Biochemist: Which surface of the target, a DUF2845 domain-containing protein from an unclassified Acinetobacter, does this 72-residue minibinder cover?

Target: MKYLIFGVILAFCTTAYAANDSRSVRSPDGVIVILGDSRQKVLDAFRRDRPISVNNYFLDDGRVYGRATDYVYQVDNSNYTITVLRERVYRISWERR

Starting binder: QAEYDDLFRSFVRSIDDFGNTFSFEAQGGLRFRARLNEDGTATLTAVGEDLDNVDEDFMRFIMRRVRELRAQ

Co-folded model of the target and the binder:
Amino acid sequence: MKYLIFGVILAFCTTAYAANDSRSVRSPDGVIVILGDSRQKVLDAFRRDRPISVNNYFLDDGRVYGRATDYVYQVDNSNYTITVLRERVYRISWERR
Amino acid sequence: QAEYDDLFRSFVRSIDDFGNTFSFEAQGGLRFRARLNEDGTATLTAVGEDLDNVDEDFMRFIMRRVRELRAQ
Repeated sequence: MKYLIFGVILAFCTTAYAANDSRSVRSPDGVIVILGDSRQKVLDAFRRDRPISVNNYFLDDGRVYGRATDYVYQVDNSNYTITVLRERVYRISWERR
Repeated sequence: QAEYDDLFRSFVRSIDDFGNTFSFEAQGGLRFRARLNEDGTATLTAVGEDLDNVDEDFMRFIMRRVRELRAQ
């Protein structure tokens, strides 16, 4: 009786910071920002919150394009990235801190 | 308007080390980093500078050229 027993211990400790997509975010002031909202609504919803970072870039998704800004805010235990493309919220993503 | 394709060939050096990231130097020493994302989007940033001073039509042209280079 011959058996090949392979004990494979694969400990995948992937610390990849995968962002999660969302259609909305509630600011600490209780204002809900959703996809398609204006840049001004983002700034107003977070007017009492200093963004962790603000990054400007050019975004092209093949269908729409233009100047984009990522606003990163801490909301509870997560970092939310609100991407504004051509003055409208294009994407909301988050990752746990 | 000058053809941006001629400008791209004449003034931009492409560095393609990792397949999805391209680095360019345009006339005047302005450097860009372009990334082609798996979801089909593409992003362009200026290294060390704000993009407010860069023509949007030129940036759109750069991104179209980057996609063409990847498709080859």

Structural biologist: Mainly an exposed strand bearing the target's Tyr57, Phe58 and Asp60, with Tyr65 and Arg67 nearby. The binder's fourth strand pairs with it, while a loop and the second helix cover its side chains. All structures and binding effects here are model predictions, not experimental findings.

Biochemist: What does L51S do, in the loop after the binder's fourth strand?

Structural biologist: Predicted binding is reduced. Leu51 rests against the target's Tyr57, and its backbone hydrogen-bonds to the target's Arg67. Serine yields no reliable pose, probably because it is too small and polar to cover the aromatic ring. The starting design remains our reference, the best so far.

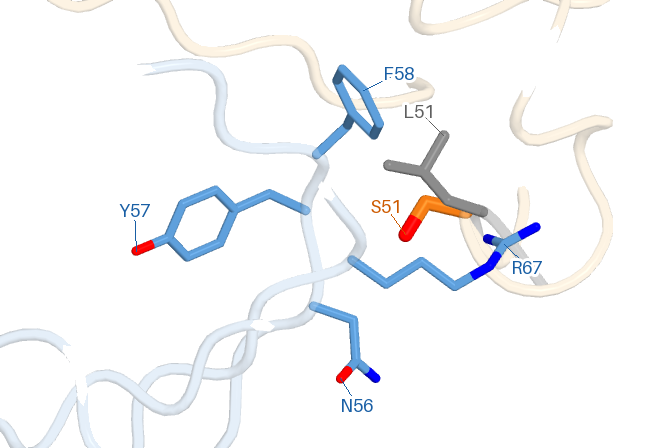
L51S near the target's Tyr57, Phe58 and Arg67, with the old side chain gray, the new one orange and target residues blue. Only one of the repeated predictions is pictured each time, with dashes for its possible hydrogen bonds; the text counts only contacts that most of the models share.

Biochemist: And R9A, S14P, N20V and L30R together?

Structural biologist: They are expected to reduce affinity. None of these binder positions has a lasting target contact, yet the pose becomes uncertain. Proline in the first strand could disturb the fold, but no substitution can be singled out.

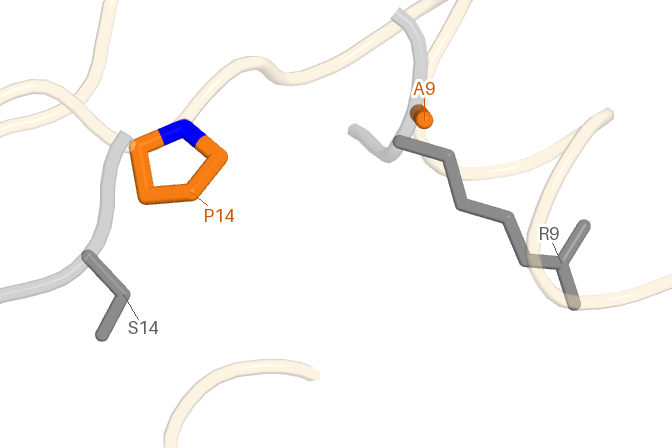
The binder's R9A and S14P substitutions.

Biochemist: What about S14D alone, in that first strand?

Structural biologist: Predicted binding is essentially unchanged. Neither serine nor aspartate engages the target, and the reference keeps Ser14.

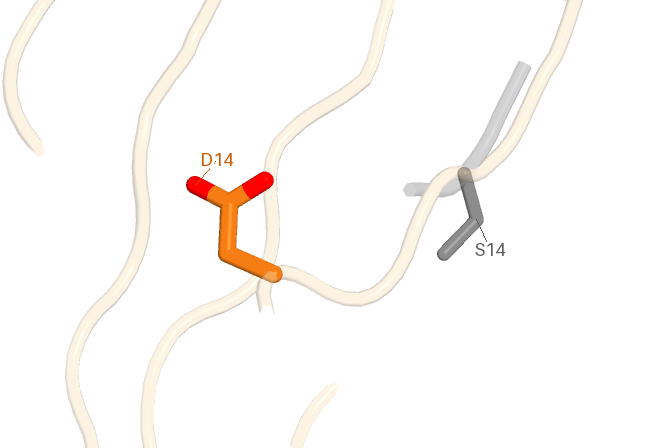
The binder's S14D substitution.

Biochemist: How does a design with L44P, T45A, D52V and R60V fare?

Structural biologist: Its predicted binding is reduced, and it has no dependable pose. In the reference, Leu44 pairs its backbone with the target's Phe58, Thr45 lies against Tyr57, and Arg60 packs against and hydrogen-bonds to Tyr65. Proline lacks the amide hydrogen for strand pairing, and valine cannot replace arginine's polar tip, so there are several plausible causes.

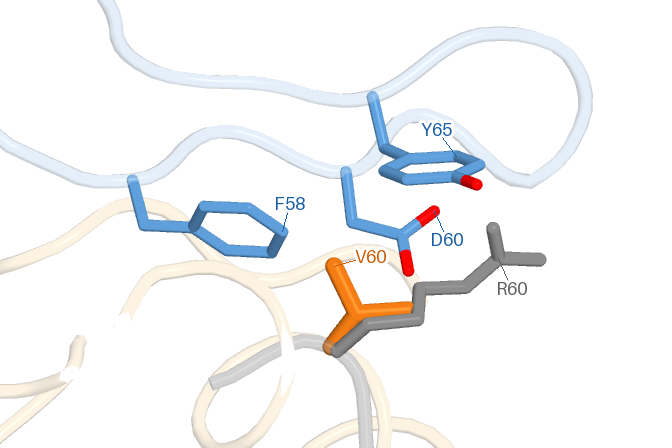
R60V beside the target's Phe58, Asp60 and Tyr65.

Biochemist: And the combination L44V, D52E, E56A and M59V?

Structural biologist: Expected affinity stays about level, so the reference stands. Val44 preserves the strand pairing, and Ala56 and Val59 still meet the target's Phe58. The binder's Val54 reaches that ring as its Met63 loses touch. Glu56's salt bridge to the target's Arg86 disappears, while binder positions 56 and 60 now bond to Tyr65 through their backbones. Gains and losses may cancel.

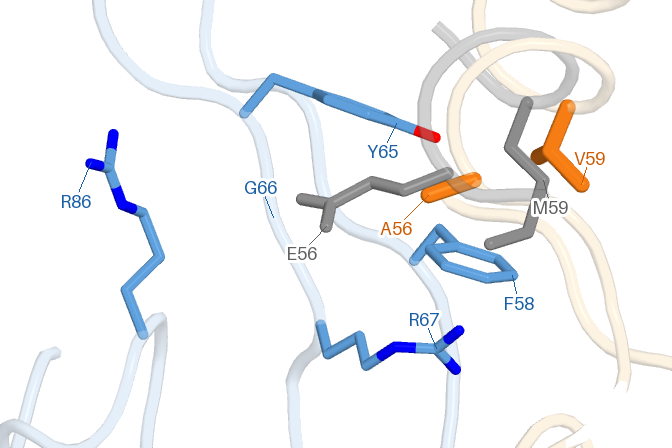
E56A and M59V with the target's Phe58, Tyr65, Arg67 and Arg86.

Biochemist: What happens with M63V, in the second helix?

Structural biologist: This substitution is expected to enhance affinity. Methionine packs against the target's Phe58, whereas valine touches both Phe58 and Asp60. A compact, less flexible hydrophobic side chain seems to fit better where the helix crosses the target strand. This design becomes the reference.

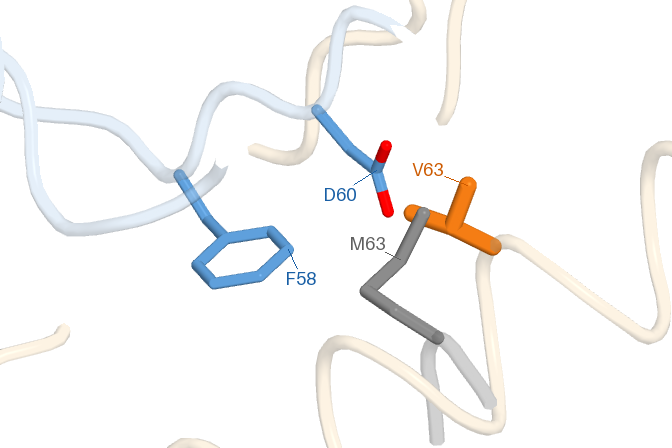
M63V next to the target's Phe58 and Asp60.

Biochemist: And N37R, in the third strand?

Structural biologist: Predicted binding is improved, and Arg37 is carried forward. Asparagine has no persistent contact, while arginine sits near the target's Arg91, a pairing that should repel. The binder's Thr41 also gains packing against the target's Leu59, which may help, but the contacts do not fully explain the result.

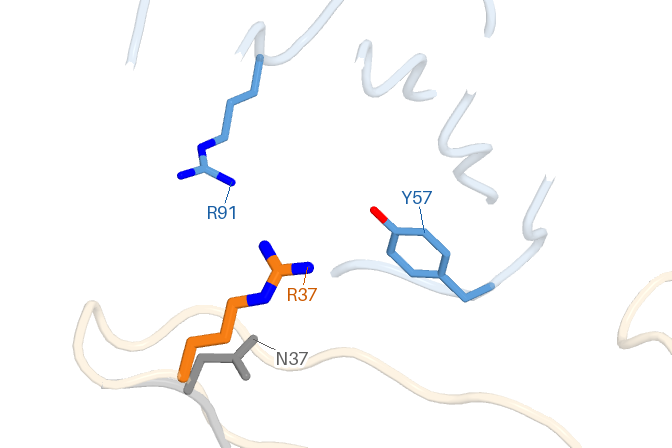
N37R with the target's Tyr57 and Arg91.

Biochemist: What does L44F do in the pairing strand?

Structural biologist: It is expected to reduce affinity. Like leucine, phenylalanine pairs its backbone with the target's Phe58 and packs against it, but the binder's Glu56 loses a salt bridge that it makes in this reference with the target's Arg67. The bulkier ring may unsettle its neighbors without adding anything useful.

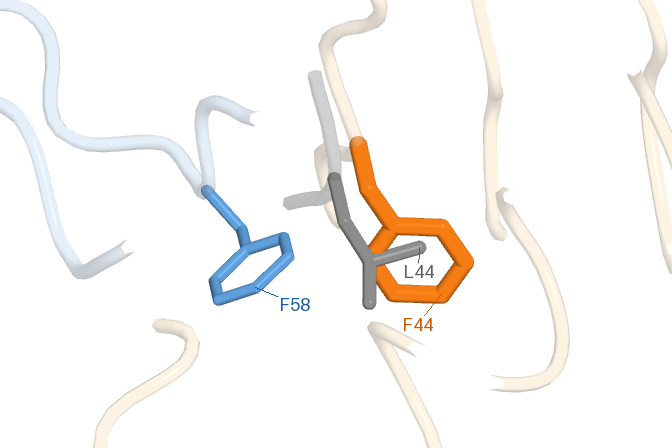
L44F beside the target's Phe58.

Biochemist: How about D17P, A42S, L44I and V63R?

Structural biologist: Predicted binding is greatly reduced. The reference's Ala42 and Leu44 pair with the target's Asp60 and Phe58, and its Val63 covers both, while Asp17 only grazes the target's Phe6. The new design cannot be placed with confidence. A long, charged arginine may fit poorly in valine's spot, though the other substitutions could share the blame.

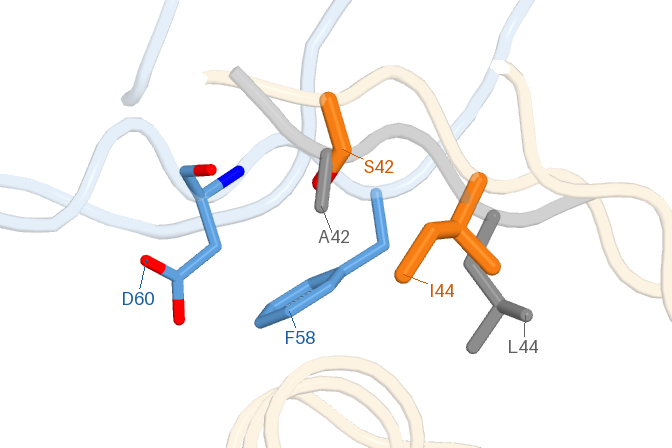
L44I and A42S alongside the target's Phe58 and Asp60.

Biochemist: What comes of F11I, S14D, R35F and N53G?

Structural biologist: Together they are expected to enhance affinity, and all four enter the reference. None of these positions holds a steady target contact, before or after. Elsewhere, the binder's Arg67 trades its salt bridge and hydrogen bond with the target's Asp60 for packing against Asp60 and Asp61, and Leu44 stops packing against the target's Phe58. The benefit may be indirect, through the binder's shape. S14D alone was neutral earlier, but the credit cannot be assigned.

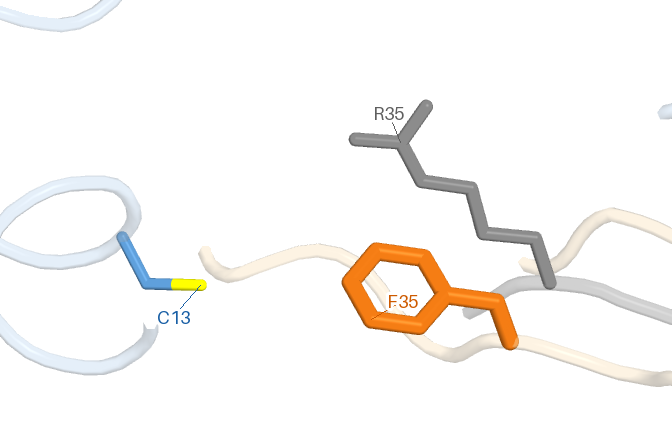
R35F with the target's Cys13.

Biochemist: And T45V, in the fourth strand?

Structural biologist: Predicted binding is sharply reduced. Thr45 lies against the target's Tyr57, and with valine no convincing pose emerges. The two side chains have nearly the same shape, so the hydroxyl probably matters, although no hydrogen bond from it to the target is evident.

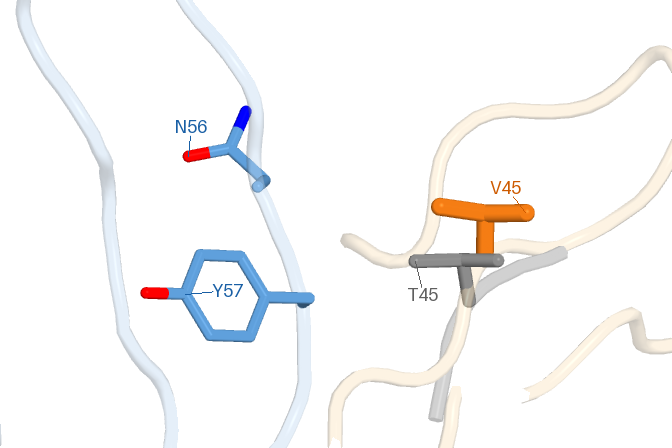
T45V near the target's Asn56 and Tyr57.

Biochemist: What about the reverse exchange, V12T, in the loop after the first helix?

Structural biologist: Expected affinity falls. Neither residue stays in contact with the target, but the binder shifts. Its Leu44 and Leu51 gain packing against the target's Phe58, and its Arg67 swaps packing on Asp60 and Asp61 for a hydrogen bond to Asp60's backbone. Valine may help hold the binder in a more favorable shape.

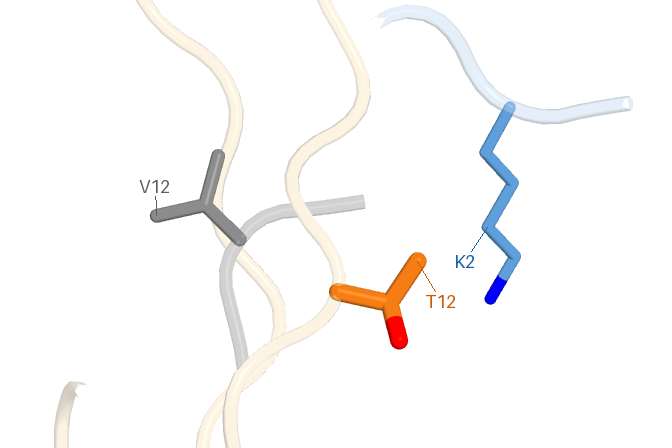
V12T with the target's Lys2.

Biochemist: How does F8I fare, in the first helix?

Structural biologist: It is expected to reduce affinity substantially. Neither side chain makes a stable target contact, so the interface offers no explanation. The aromatic ring may support the binder's own core.

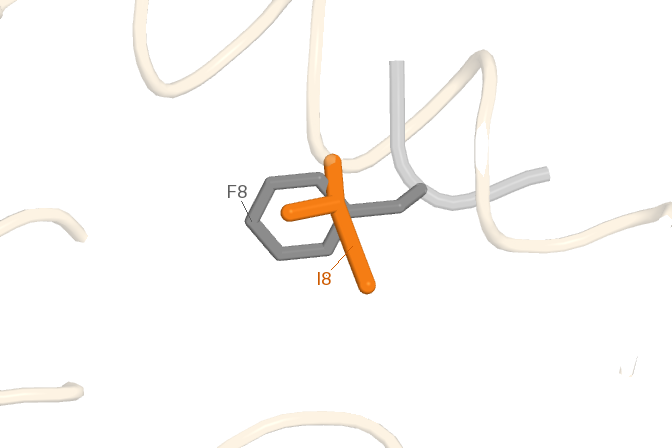
The binder's F8I substitution.

Biochemist: And L44E?

Structural biologist: Predicted binding is much reduced, with no trustworthy pose. Leu44 pairs its backbone with the target's Phe58. Glutamate could in principle do the same, but its charge is probably costly so close to that nonpolar ring.

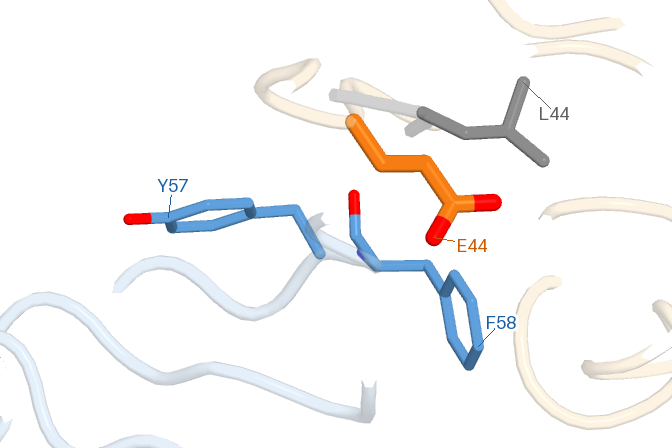
L44E beside the target's Tyr57 and Phe58.

Biochemist: What does A42R do, two residues earlier in the strand?

Structural biologist: A large loss of affinity is expected. Ala42 pairs its backbone with the target's Asp60, and the arginine design finds no well-defined pose. Opposite charges might attract, but there seems to be too little room for so long a side chain.

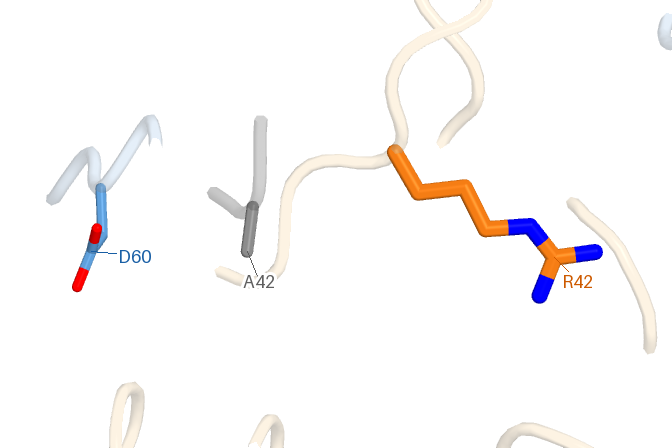
A42R next to the target's Asp60.

Biochemist: And L44M, L51E, D52Q and V63I as a set?

Structural biologist: Predicted binding is strongly reduced. Met44 keeps the strand pairing, Ile63 keeps valine's contacts, and position 52 still only brushes the target's Arg67. Glu51, however, loses leucine's hold on the target's Tyr57 and Arg67. That makes it the main suspect, consistent with L51S, though it is not isolated here. The binder's Arg67 also returns from packing to polar bonds with Asp60.

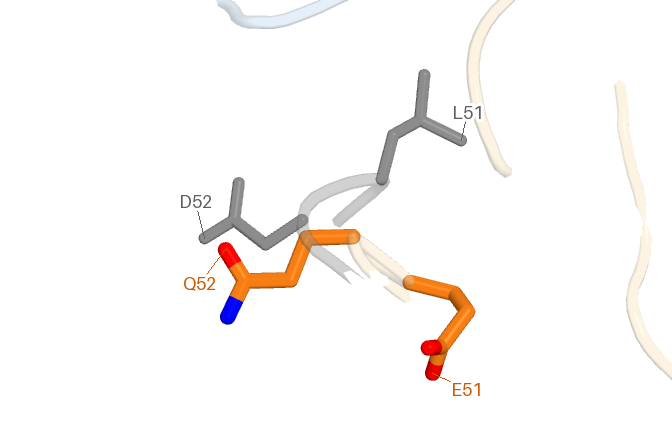
The binder's L51E and D52Q substitutions.

Biochemist: What about T41R, in the fourth strand?

Structural biologist: It is expected to reduce affinity markedly. Arginine retains threonine's packing against the target's Leu59 and Asp61 and adds a hydrogen bond to Tyr90, but it also approaches the positively charged Arg91. The binder's Arg67 loses touch with Asp61. With the binder's Arg37 already near Arg91, another positive charge may be too much.

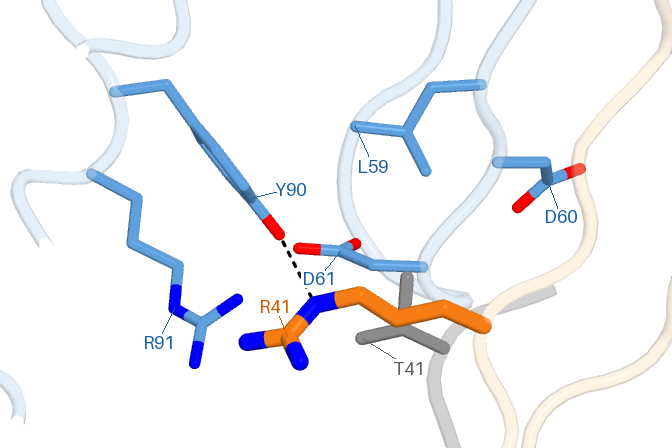
T41R among the target's Leu59, Asp60, Asp61, Tyr90 and Arg91.

Biochemist: And its neighbor, G40F?

Structural biologist: Here predicted binding is severely reduced. Gly40 makes only glancing contact with the target's Asp60, and phenylalanine leaves the pose unresolved. The strand may need glycine's small size or unusual backbone angles as it begins.

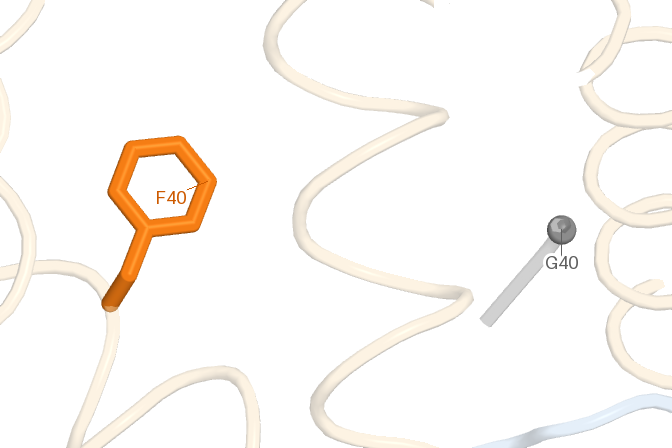
The binder's G40F substitution.

Biochemist: Which design is best overall?

Structural biologist: The one carrying F11I, S14D, R35F, N37R, N53G and M63V. Its predicted binding is greatly improved over the start, and its interface is modelled with confidence.

Final binder: QAEYDDLFRSIVRDIDDFGNTFSFEAQGGLRFRAFLREDGTATLTAVGEDLDGVDEDFMRFIVRRVRELRAQ

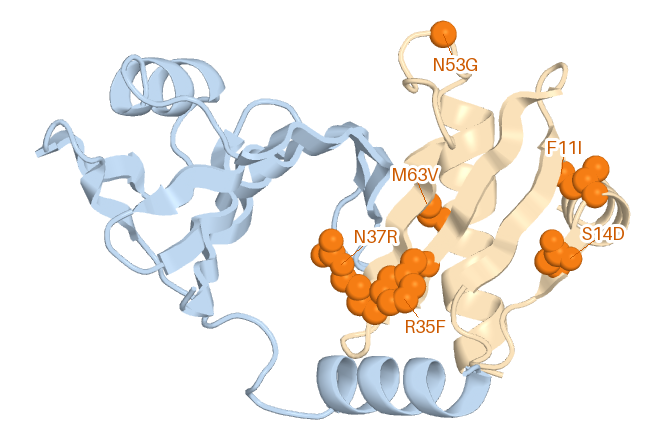
The final complex, with the target pale blue, the binder pale orange and side chains that differ from the start as orange spheres.

Biochemist: So what does this target want from a binder?

Structural biologist: The predictions favor a paired strand with hydrophobic cover. The binder's Ala42 and Leu44 bond backbone to backbone with the target's Asp60 and Phe58, and seem to need a small side chain at 42 and a medium-sized nonpolar one at 44. Binder threonines 41, 43 and 45 cover the target's Leu59, Asp61 and Tyr57, with Leu51 also against Tyr57. The backbones of Leu51 and Val54 hold the target's Arg67.

From the binder's helix, Glu56, Met59, Arg60 and a compact Val63 surround the target's Phe58, with Arg60 also bonding to Tyr65 and the binder's Arg67 lying over Asp60 through Gly62. At the margins or away from the interface, the predictions favor keeping the binder's Phe8, Val12, Arg37 and Gly40. They disfavor bulk at 40 or 42, arginine at 41, an aromatic or acidic residue at 44, valine at 45 and a polar residue at 51.